An arginine on a strand of the transcription elongation factor GreA stood out at this site, because the starting minibinder met it with both acidic side chains and a leucine. Nearby lay a proline flanked by threonines, and farther along a largely hydrophobic patch edged by a lysine. All structures and binding effects here were computed, so experiments might show something different.

GreA sequence: MAEEEKAVLLTQAAYDKLKEELAWREGDYRDEITERIATARAEGDLSENGGYQAAREEQGKNEGRINELTVKLRNAKILKAPPKGKVGNGSLVTLELAGKEVQYVLGARDIAVATDYEVISPESPIGAAIMGAKAGSTVTYKTPTGREISVTIKEAKPLK

Starting binder, 64 residues: PPPPAFSAEDLREEYGFDDPADIAAIRYLLLQYIPGEPLSPSVERRKPVFDRFLDRMEARAAAQ

Predicted starting complex, target first:
């Protein structure tokens, strides 16, 4: 593989959770799936379409996820705390959107594994519009249907 | 942590959307869509539903 891999920016908590998932998928879960396959084979034709095929499908999904996690964790970098009062990667932002106060974490989707806040991507229209903005400012973003929406940044602070 | 804004319950109770597929499309188009990525046929068909949500959202904000 000659293609350069991009760094994945994770909180420490998200990194730890993904590492824990990888260990489980490479260990106990892989063993559980292998046992399901063996059991389905021993049952013969009566279980052939259901149990065996389901176990093989789950095996493929598990191995694919293992590969994904292995690459992701190898290339991961731990986010530095963003400054208070300015939106950046790893910020917990409080926004006013259409008269509603809302809170999101700005960052890669994988950060959601370790936080109860909803995570929005810096690449999404709203994430891109608020990136770098100061608390107190108002920005607009364009929906996929072409409508513009105003968003006010009420607060920005590091996610802990 | 506070509940997420524009949750499925919020869209049902405050904005009057009942169809789970409509609600999913609204949330995706509002919060998760990344420019340049193709929309599923289900979401593509629901662009008018999303615009109805935006109309209702703006109407509620104007009433305050």
């Amino acid at each position: 593989m000659a293609e350069e891999e991009k760094a994945v920016l994770l909180t420490q908590a998200a990194y730890d959770k993904l590492k824990e998932e990888l260990a489980w998928r490479e260990g106990d879960y892989r063993d559980e799936i292998t046992e399901r396959i063996a059991t389905a084979r021993a049952e013969g034709d009566l279980s052939e379409n259901g149990g065996y095929q389901a176990a093989r499908e789950e095996q493929g999904k598990n191995e694919g996820r293992i590969n994904e996690l292995t690459v992701k964790l190898r290339n991961a970098k731990i986010l530095k705390a963003p400054p208070k009062g300015k939106v950046g990667n790893g910020s917990l932002v409080t926004l006013e959107l259409a008269g509603k106060e809302v809170q999101y974490v700005l960052g890669a989707r994988d950060i959601a594994v370790a936080t109860d806040y909803e995570v929005i991507s810096p690449e999404s229209p709203i994430g891109a519009a608020i990136m770098g903005a100061k608390a107190g400012s108002t920005v607009t973003y364009k929906t996929p249907t072409g409508r513009e929406i105003s968003v006010t940044i009420k607060e920005a602070k590091p996610l802990k | 942590p506070p509940p997420p804004a524009f949750s499925a319950e919020d869209l049902r109770e405050e904005y009057g959307f009942d169809d789970p597929a409509d609600i999913a499309a609204i949330r995706y188009l509002l919060l998760q869509y990344i420019p340049g990525e193709p929309l599923s046929p289900s979401v593509e068909r629901r662009k008018p539903v999303f615009d109805r949500f935006l109309d209702r959202m703006e109407a509620r904000a104007a009433a305050q």

Below, three-letter names refer to GreA unless marked as the binder's, and the template is the best design so far.

The first design changed aspartate 10 to glutamate, alanine 21 to glutamate and lysine 47 to leucine. The aspartate had formed a salt bridge with Lys100, the lysine had rested on Thr145, and the alanine had no steady partner. Set against the template, predicted binding was indistinguishable, and the template stayed. Both contacts survived, while the binder gained one with Ile126 and lost one with Gln103.

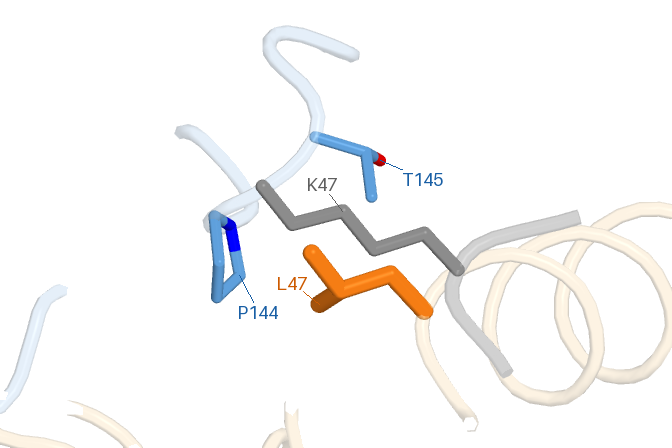
Lysine 47 to leucine near Pro144 and Thr145, with the old side chain gray, the new one orange and GreA residues blue. Only one of the repeated predictions is pictured each time, with dashes for its possible hydrogen bonds; only those that persist from model to model count as bonds in the text.

Next, phenylalanine 6 to tyrosine and leucine 30 to valine accompanied lysine 47 to leucine. The phenylalanine had lain against Leu97, Lys100 and Val102, and leucine 30 had grazed Ile126, Tyr141 and Ile149. The combination was predicted to disfavor complex formation. No reliable binding arrangement emerged, so I could not apportion blame.

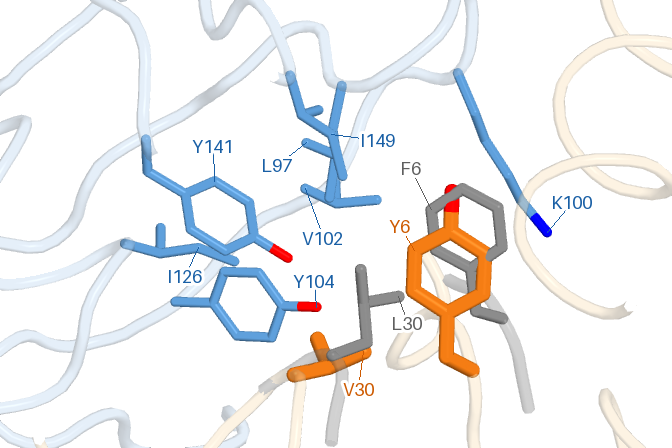
Phenylalanine 6 to tyrosine and leucine 30 to valine near Leu97, Val102 and Tyr141.

Valine 43 to isoleucine altered a third-helix position with no lasting target contact. As I read the prediction, it was a non-event for binding. The isoleucine found no partner either and was not kept.

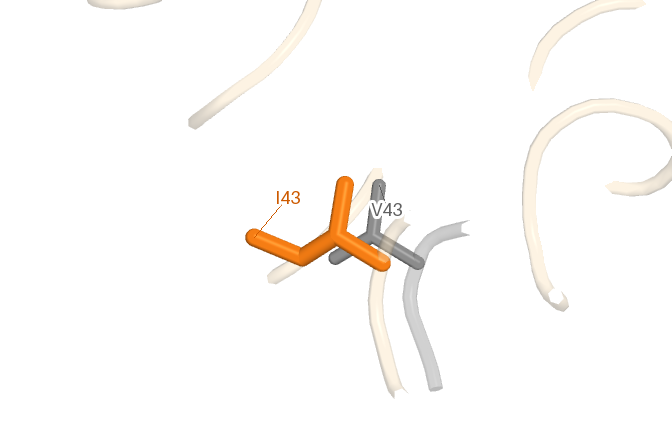
Valine 43 to isoleucine, with no GreA residue close enough to draw.

Tyrosine 33 to phenylalanine removed the hydroxyl from a loop ring lying against Pro125 and Pro144. Predicted affinity increased, and this became the template. The ring kept both contacts, so I suspect the nonpolar proline surfaces simply suited a less polar partner.

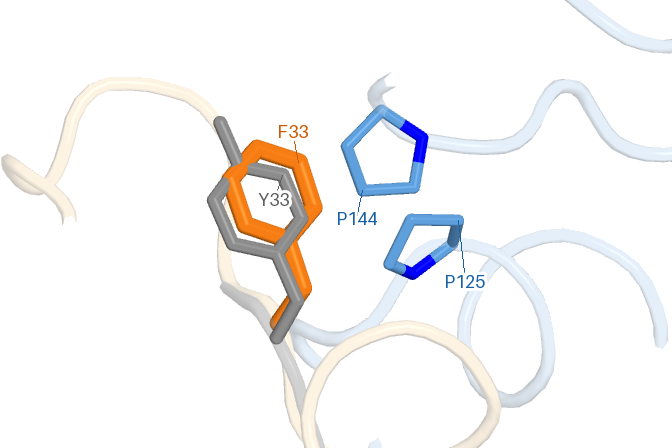
Tyrosine 33 to phenylalanine beside Pro125 and Pro144.

Then came phenylalanine 6 to tryptophan at the Leu97 patch, isoleucine 34 to tyrosine and aspartate 51 to tyrosine. The isoleucine had touched Glu123, while the aspartate had hydrogen-bonded to Thr145 and paired with Arg147. Together they seemed to diminish predicted affinity sharply. The binder could not be placed with confidence, perhaps because the bulkier rings crowded the interface.

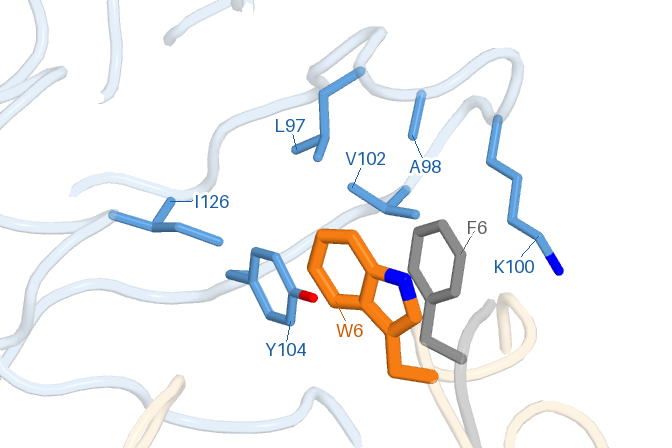
Phenylalanine 6 to tryptophan near Leu97, Lys100 and Val102.

Leucine 31 to glutamate, proline 35 to alanine and phenylalanine 50 to aspartate followed. The leucine had leaned on Tyr104 and Ile120, the proline on Pro125 and the phenylalanine on Thr143. With these in place, modelled binding was far weaker than for the template. No convincing complex formed, plausibly because burying carboxylates in place of hydrophobic groups is costly.

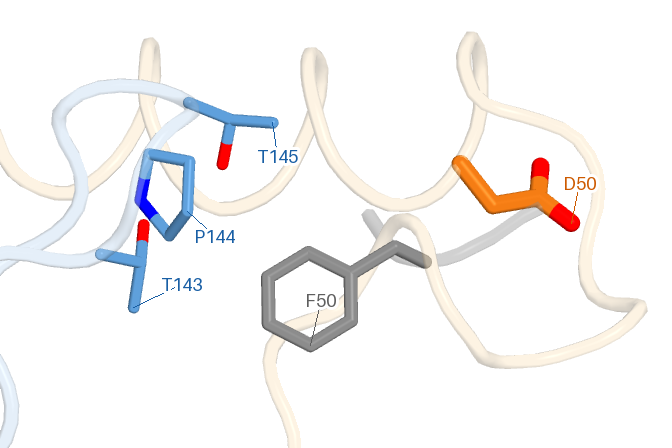
Phenylalanine 50 to aspartate, laid onto the template's pose near Thr143, Pro144 and Thr145.

Lysine 47 to leucine, at the Thr145 contact, was then made alone. Compared with the template, its predicted binding was inferior. The leucine still met Thr145, and the binder even added contacts with Ile126 and Arg147, so the contacts did not explain the loss.

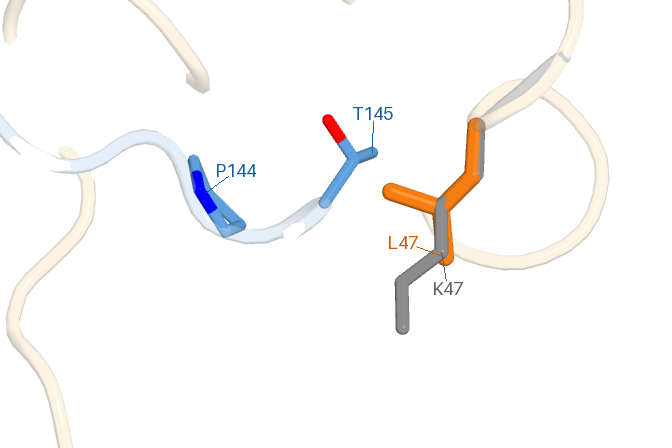
Lysine 47 to leucine beside Pro144 and Thr145.

Another design combined isoleucine 34 to histidine, leucine 54 to aspartate and methionine 57 to isoleucine, where the old residues had touched Glu123, Arg147 and Ala98 respectively. By the prediction, this likely disfavored complex formation, and strongly. The binding geometry was uncertain, but one possibility is that position 54 served the arginine better with nonpolar packing than with another charge.

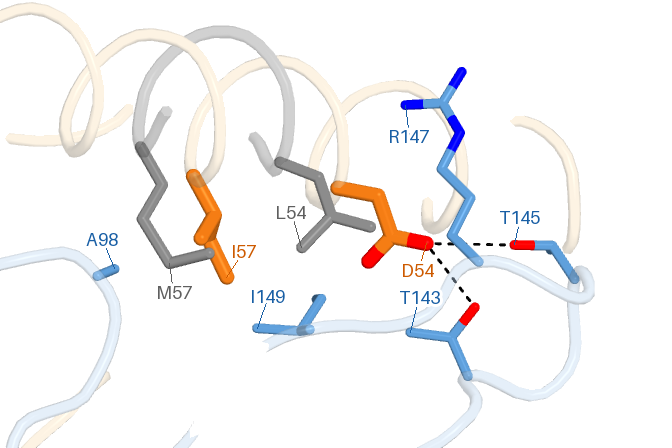
Leucine 54 to aspartate and methionine 57 to isoleucine near Ala98, Arg147 and Ile149.

Phenylalanine 6 to glutamate, isoleucine 34 to asparagine and aspartate 51 to glutamine changed the partners of the Leu97 patch, of Glu123, and of Thr145 and Arg147. I read the computed result as a loss for binding. The glutamate left the patch, the asparagine only brushed Glu123, and the glutamine kept the Thr145 hydrogen bond without the salt bridge. Any of these could have contributed.

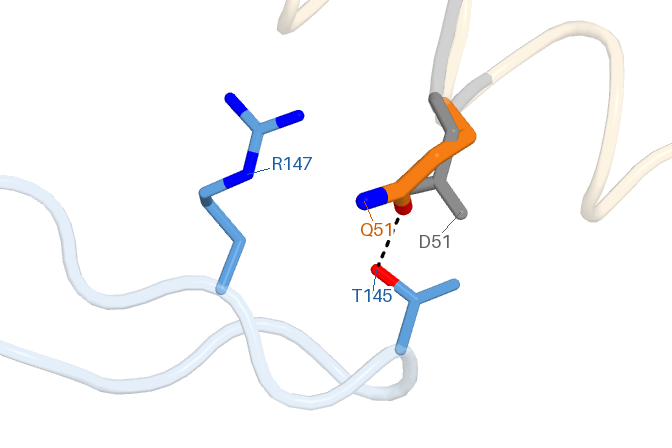
Aspartate 51 to glutamine beside Thr145 and Arg147.

Tyrosine 15 to tryptophan came with leucine 29 to valine and aspartate 55 to glutamate. The originals had, in turn, skimmed Lys100, pressed on Pro144 and paired with Arg147. Predicted affinity decreased greatly. There was no trustworthy complex to inspect, though each mutation preserved chemical class, suggesting that shape and reach mattered.

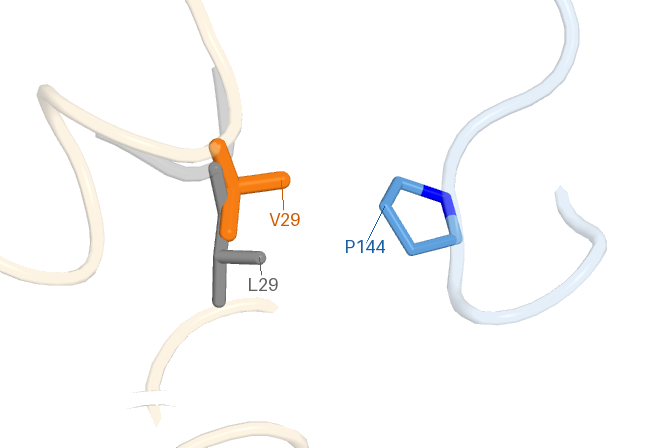
Leucine 29 to valine beside Pro144.

Alanine 61 to leucine enlarged a third-helix residue that had sat against Ala98. This seemed to leave predicted affinity intact, and the template was unchanged. The leucine only grazed Ala98 and Gly99, apparently adding little useful packing.

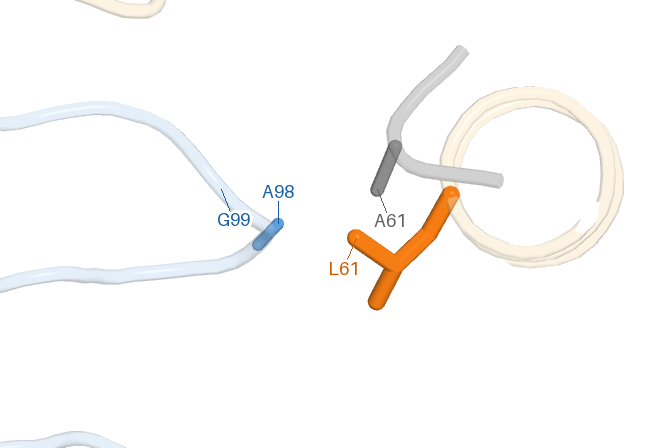
Alanine 61 to leucine near Ala98 and Gly99.

Proline 2 to serine, phenylalanine 6 to tryptophan and aspartate 55 to glutamine came next. The proline had touched Gln103 and Tyr117, and the others the Leu97 patch and Arg147. With these mutations, computed binding was much weaker than for the template. Again a design with tryptophan at position 6 had no dependable placement, although the lost charge or proline could also have been responsible.

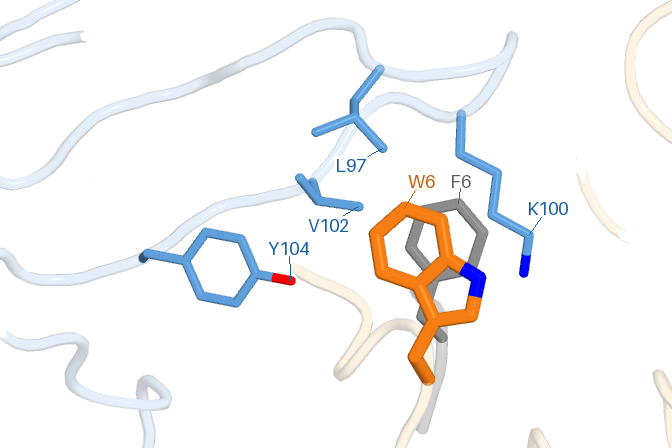
Phenylalanine 6 to tryptophan among Leu97, Lys100, Val102 and Tyr104.

Aspartate 10 to tyrosine and leucine 11 to methionine, both in the first helix, were combined with lysine 47 to leucine. The aspartate had paired with Lys100, leucine 11 had no steady contact, and the lysine had touched Thr145. Against the template, predicted binding was superior, and all three were carried forward. The tyrosine lay along Lys100 and hydrogen-bonded to the Ala98 backbone, the methionine found no partner, and the new leucine stayed on Thr145. The binder's Tyr15 also bonded to the Ala98 backbone, while its Arg27 lost a salt bridge to Glu118 and its Ala61 left Ala98. The tyrosine offered an appealing explanation, but no design isolated it.

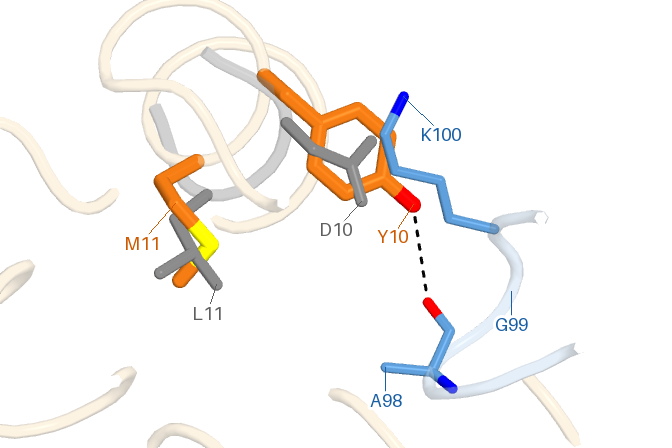
Aspartate 10 to tyrosine and leucine 11 to methionine near Ala98, Gly99 and Lys100, with the old binder laid onto the new pose.

Alanine 61 to glutamate changed a position now free of steady target contact. It was predicted to leave complex formation essentially unaffected and was not adopted. The glutamate had no partner either, although the bridge from the binder's Arg27 to Glu118 returned.

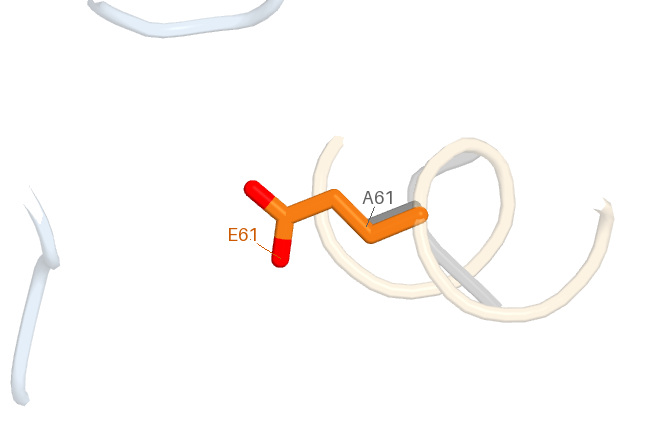
Alanine 61 to glutamate, with no GreA residue near enough to show.

Leucine 30 to phenylalanine replaced a second-helix residue that had touched Leu97 and made a backbone hydrogen bond with Tyr141. The way I saw the prediction, this was a large loss for binding. The ring kept those interactions and added packing against Tyr141 and Ile149, so the contacts alone gave no reason. It may have been too bulky for the space.

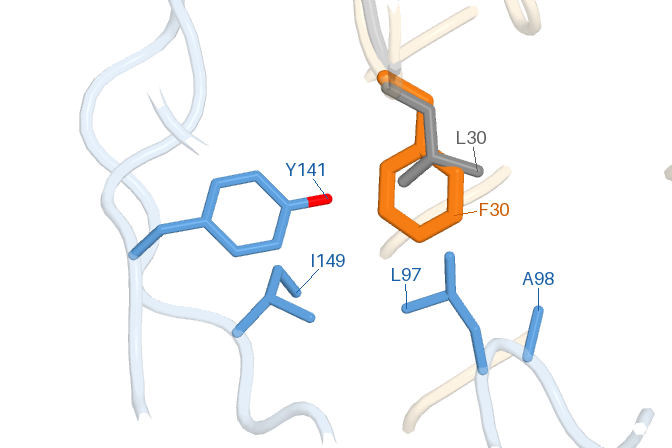
Leucine 30 to phenylalanine among Leu97, Ala98, Tyr141 and Ile149.

Phenylalanine 6 to valine was joined by methionine 57 to leucine and alanine 61 to glutamate. The phenylalanine had covered Leu97, Ala98, Lys100 and Val102, the methionine Ala98 and Ile149, and the alanine nothing steadily. Expected affinity increased, making this the template. The valine kept Leu97 and gained a backbone hydrogen bond with Tyr104, the leucine kept Ala98, and the glutamate remained free. The binder's Pro3 now met Tyr117, and its Pro4 touched Val102 and bonded backbone to backbone with Gln103. Perhaps a small hydrophobic residue let this loop settle along the GreA strand, though the other mutations may have shared the credit.

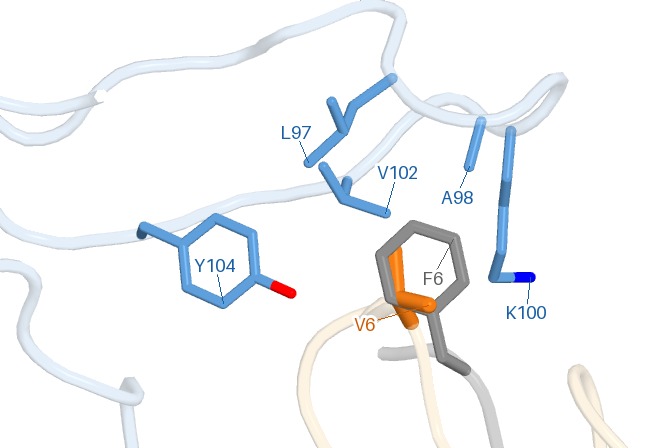
Phenylalanine 6 to valine near Leu97, Val102 and Tyr104.

Proline 3 to glutamine, phenylalanine 33 to asparagine and phenylalanine 50 to valine changed the partners of Asp116 and Tyr117, of Pro125 and Pro144, and of Thr143. They seemed to diminish modelled affinity severely. The asparagine stayed against both prolines, but the valine lost Thr143, the glutamine moved to Val102, and the binder's Pro4 let go of the strand. Poorer packing in several places was the likely cause.

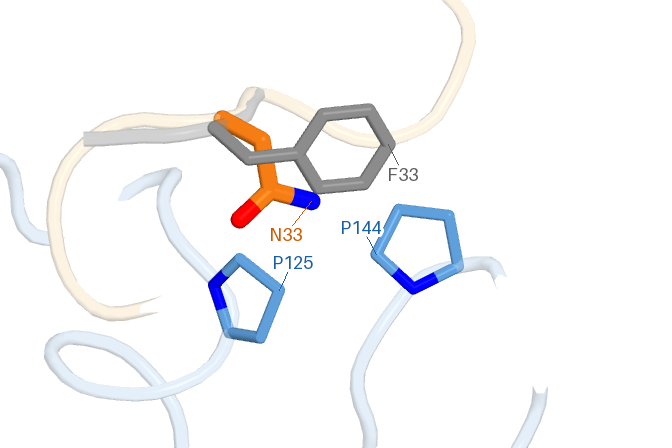
Phenylalanine 33 to asparagine beside Pro125 and Pro144.

The best design was therefore the binder carrying Val6, Tyr10, Met11, Phe33, Leu47, Leu57 and Glu61. It was predicted to bind far better than the start, with a confidently modelled interface.

Final sequence: PPPPAVSAEYMREEYGFDDPADIAAIRYLLLQFIPGEPLSPSVERRLPVFDRFLDRLEAREAAQ

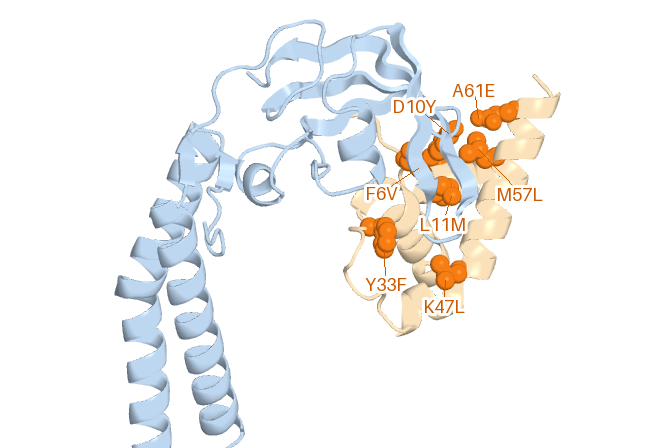
The final complex, with GreA pale blue, the binder pale orange and side chains that differ from the start as orange spheres.

Overall, the predictions favored fitted nonpolar side chains combined with hydrogen bonds to GreA's backbone. The clearest preference was for phenylalanine over tyrosine at binder position 33, against Pro125 and Pro144. Evidence from combined mutations favored proline at 3 and valine at 6, holding the loop along Val102 to Tyr104, and tyrosines at 10 and 15 reaching the Ala98 backbone. It also supported keeping leucines at 29 and 31 and phenylalanine at 50. Around Arg147, the best design retained acidic residues at 51, 55 and 58 and leucine at 54.

The predictions argued against phenylalanine in place of leucine at 30, and against leucine at 47 as a lone change. More tentatively, they disfavored larger rings at 6, acids at the packing positions 6, 31, 50 and 54, and removal of the charges facing Arg147.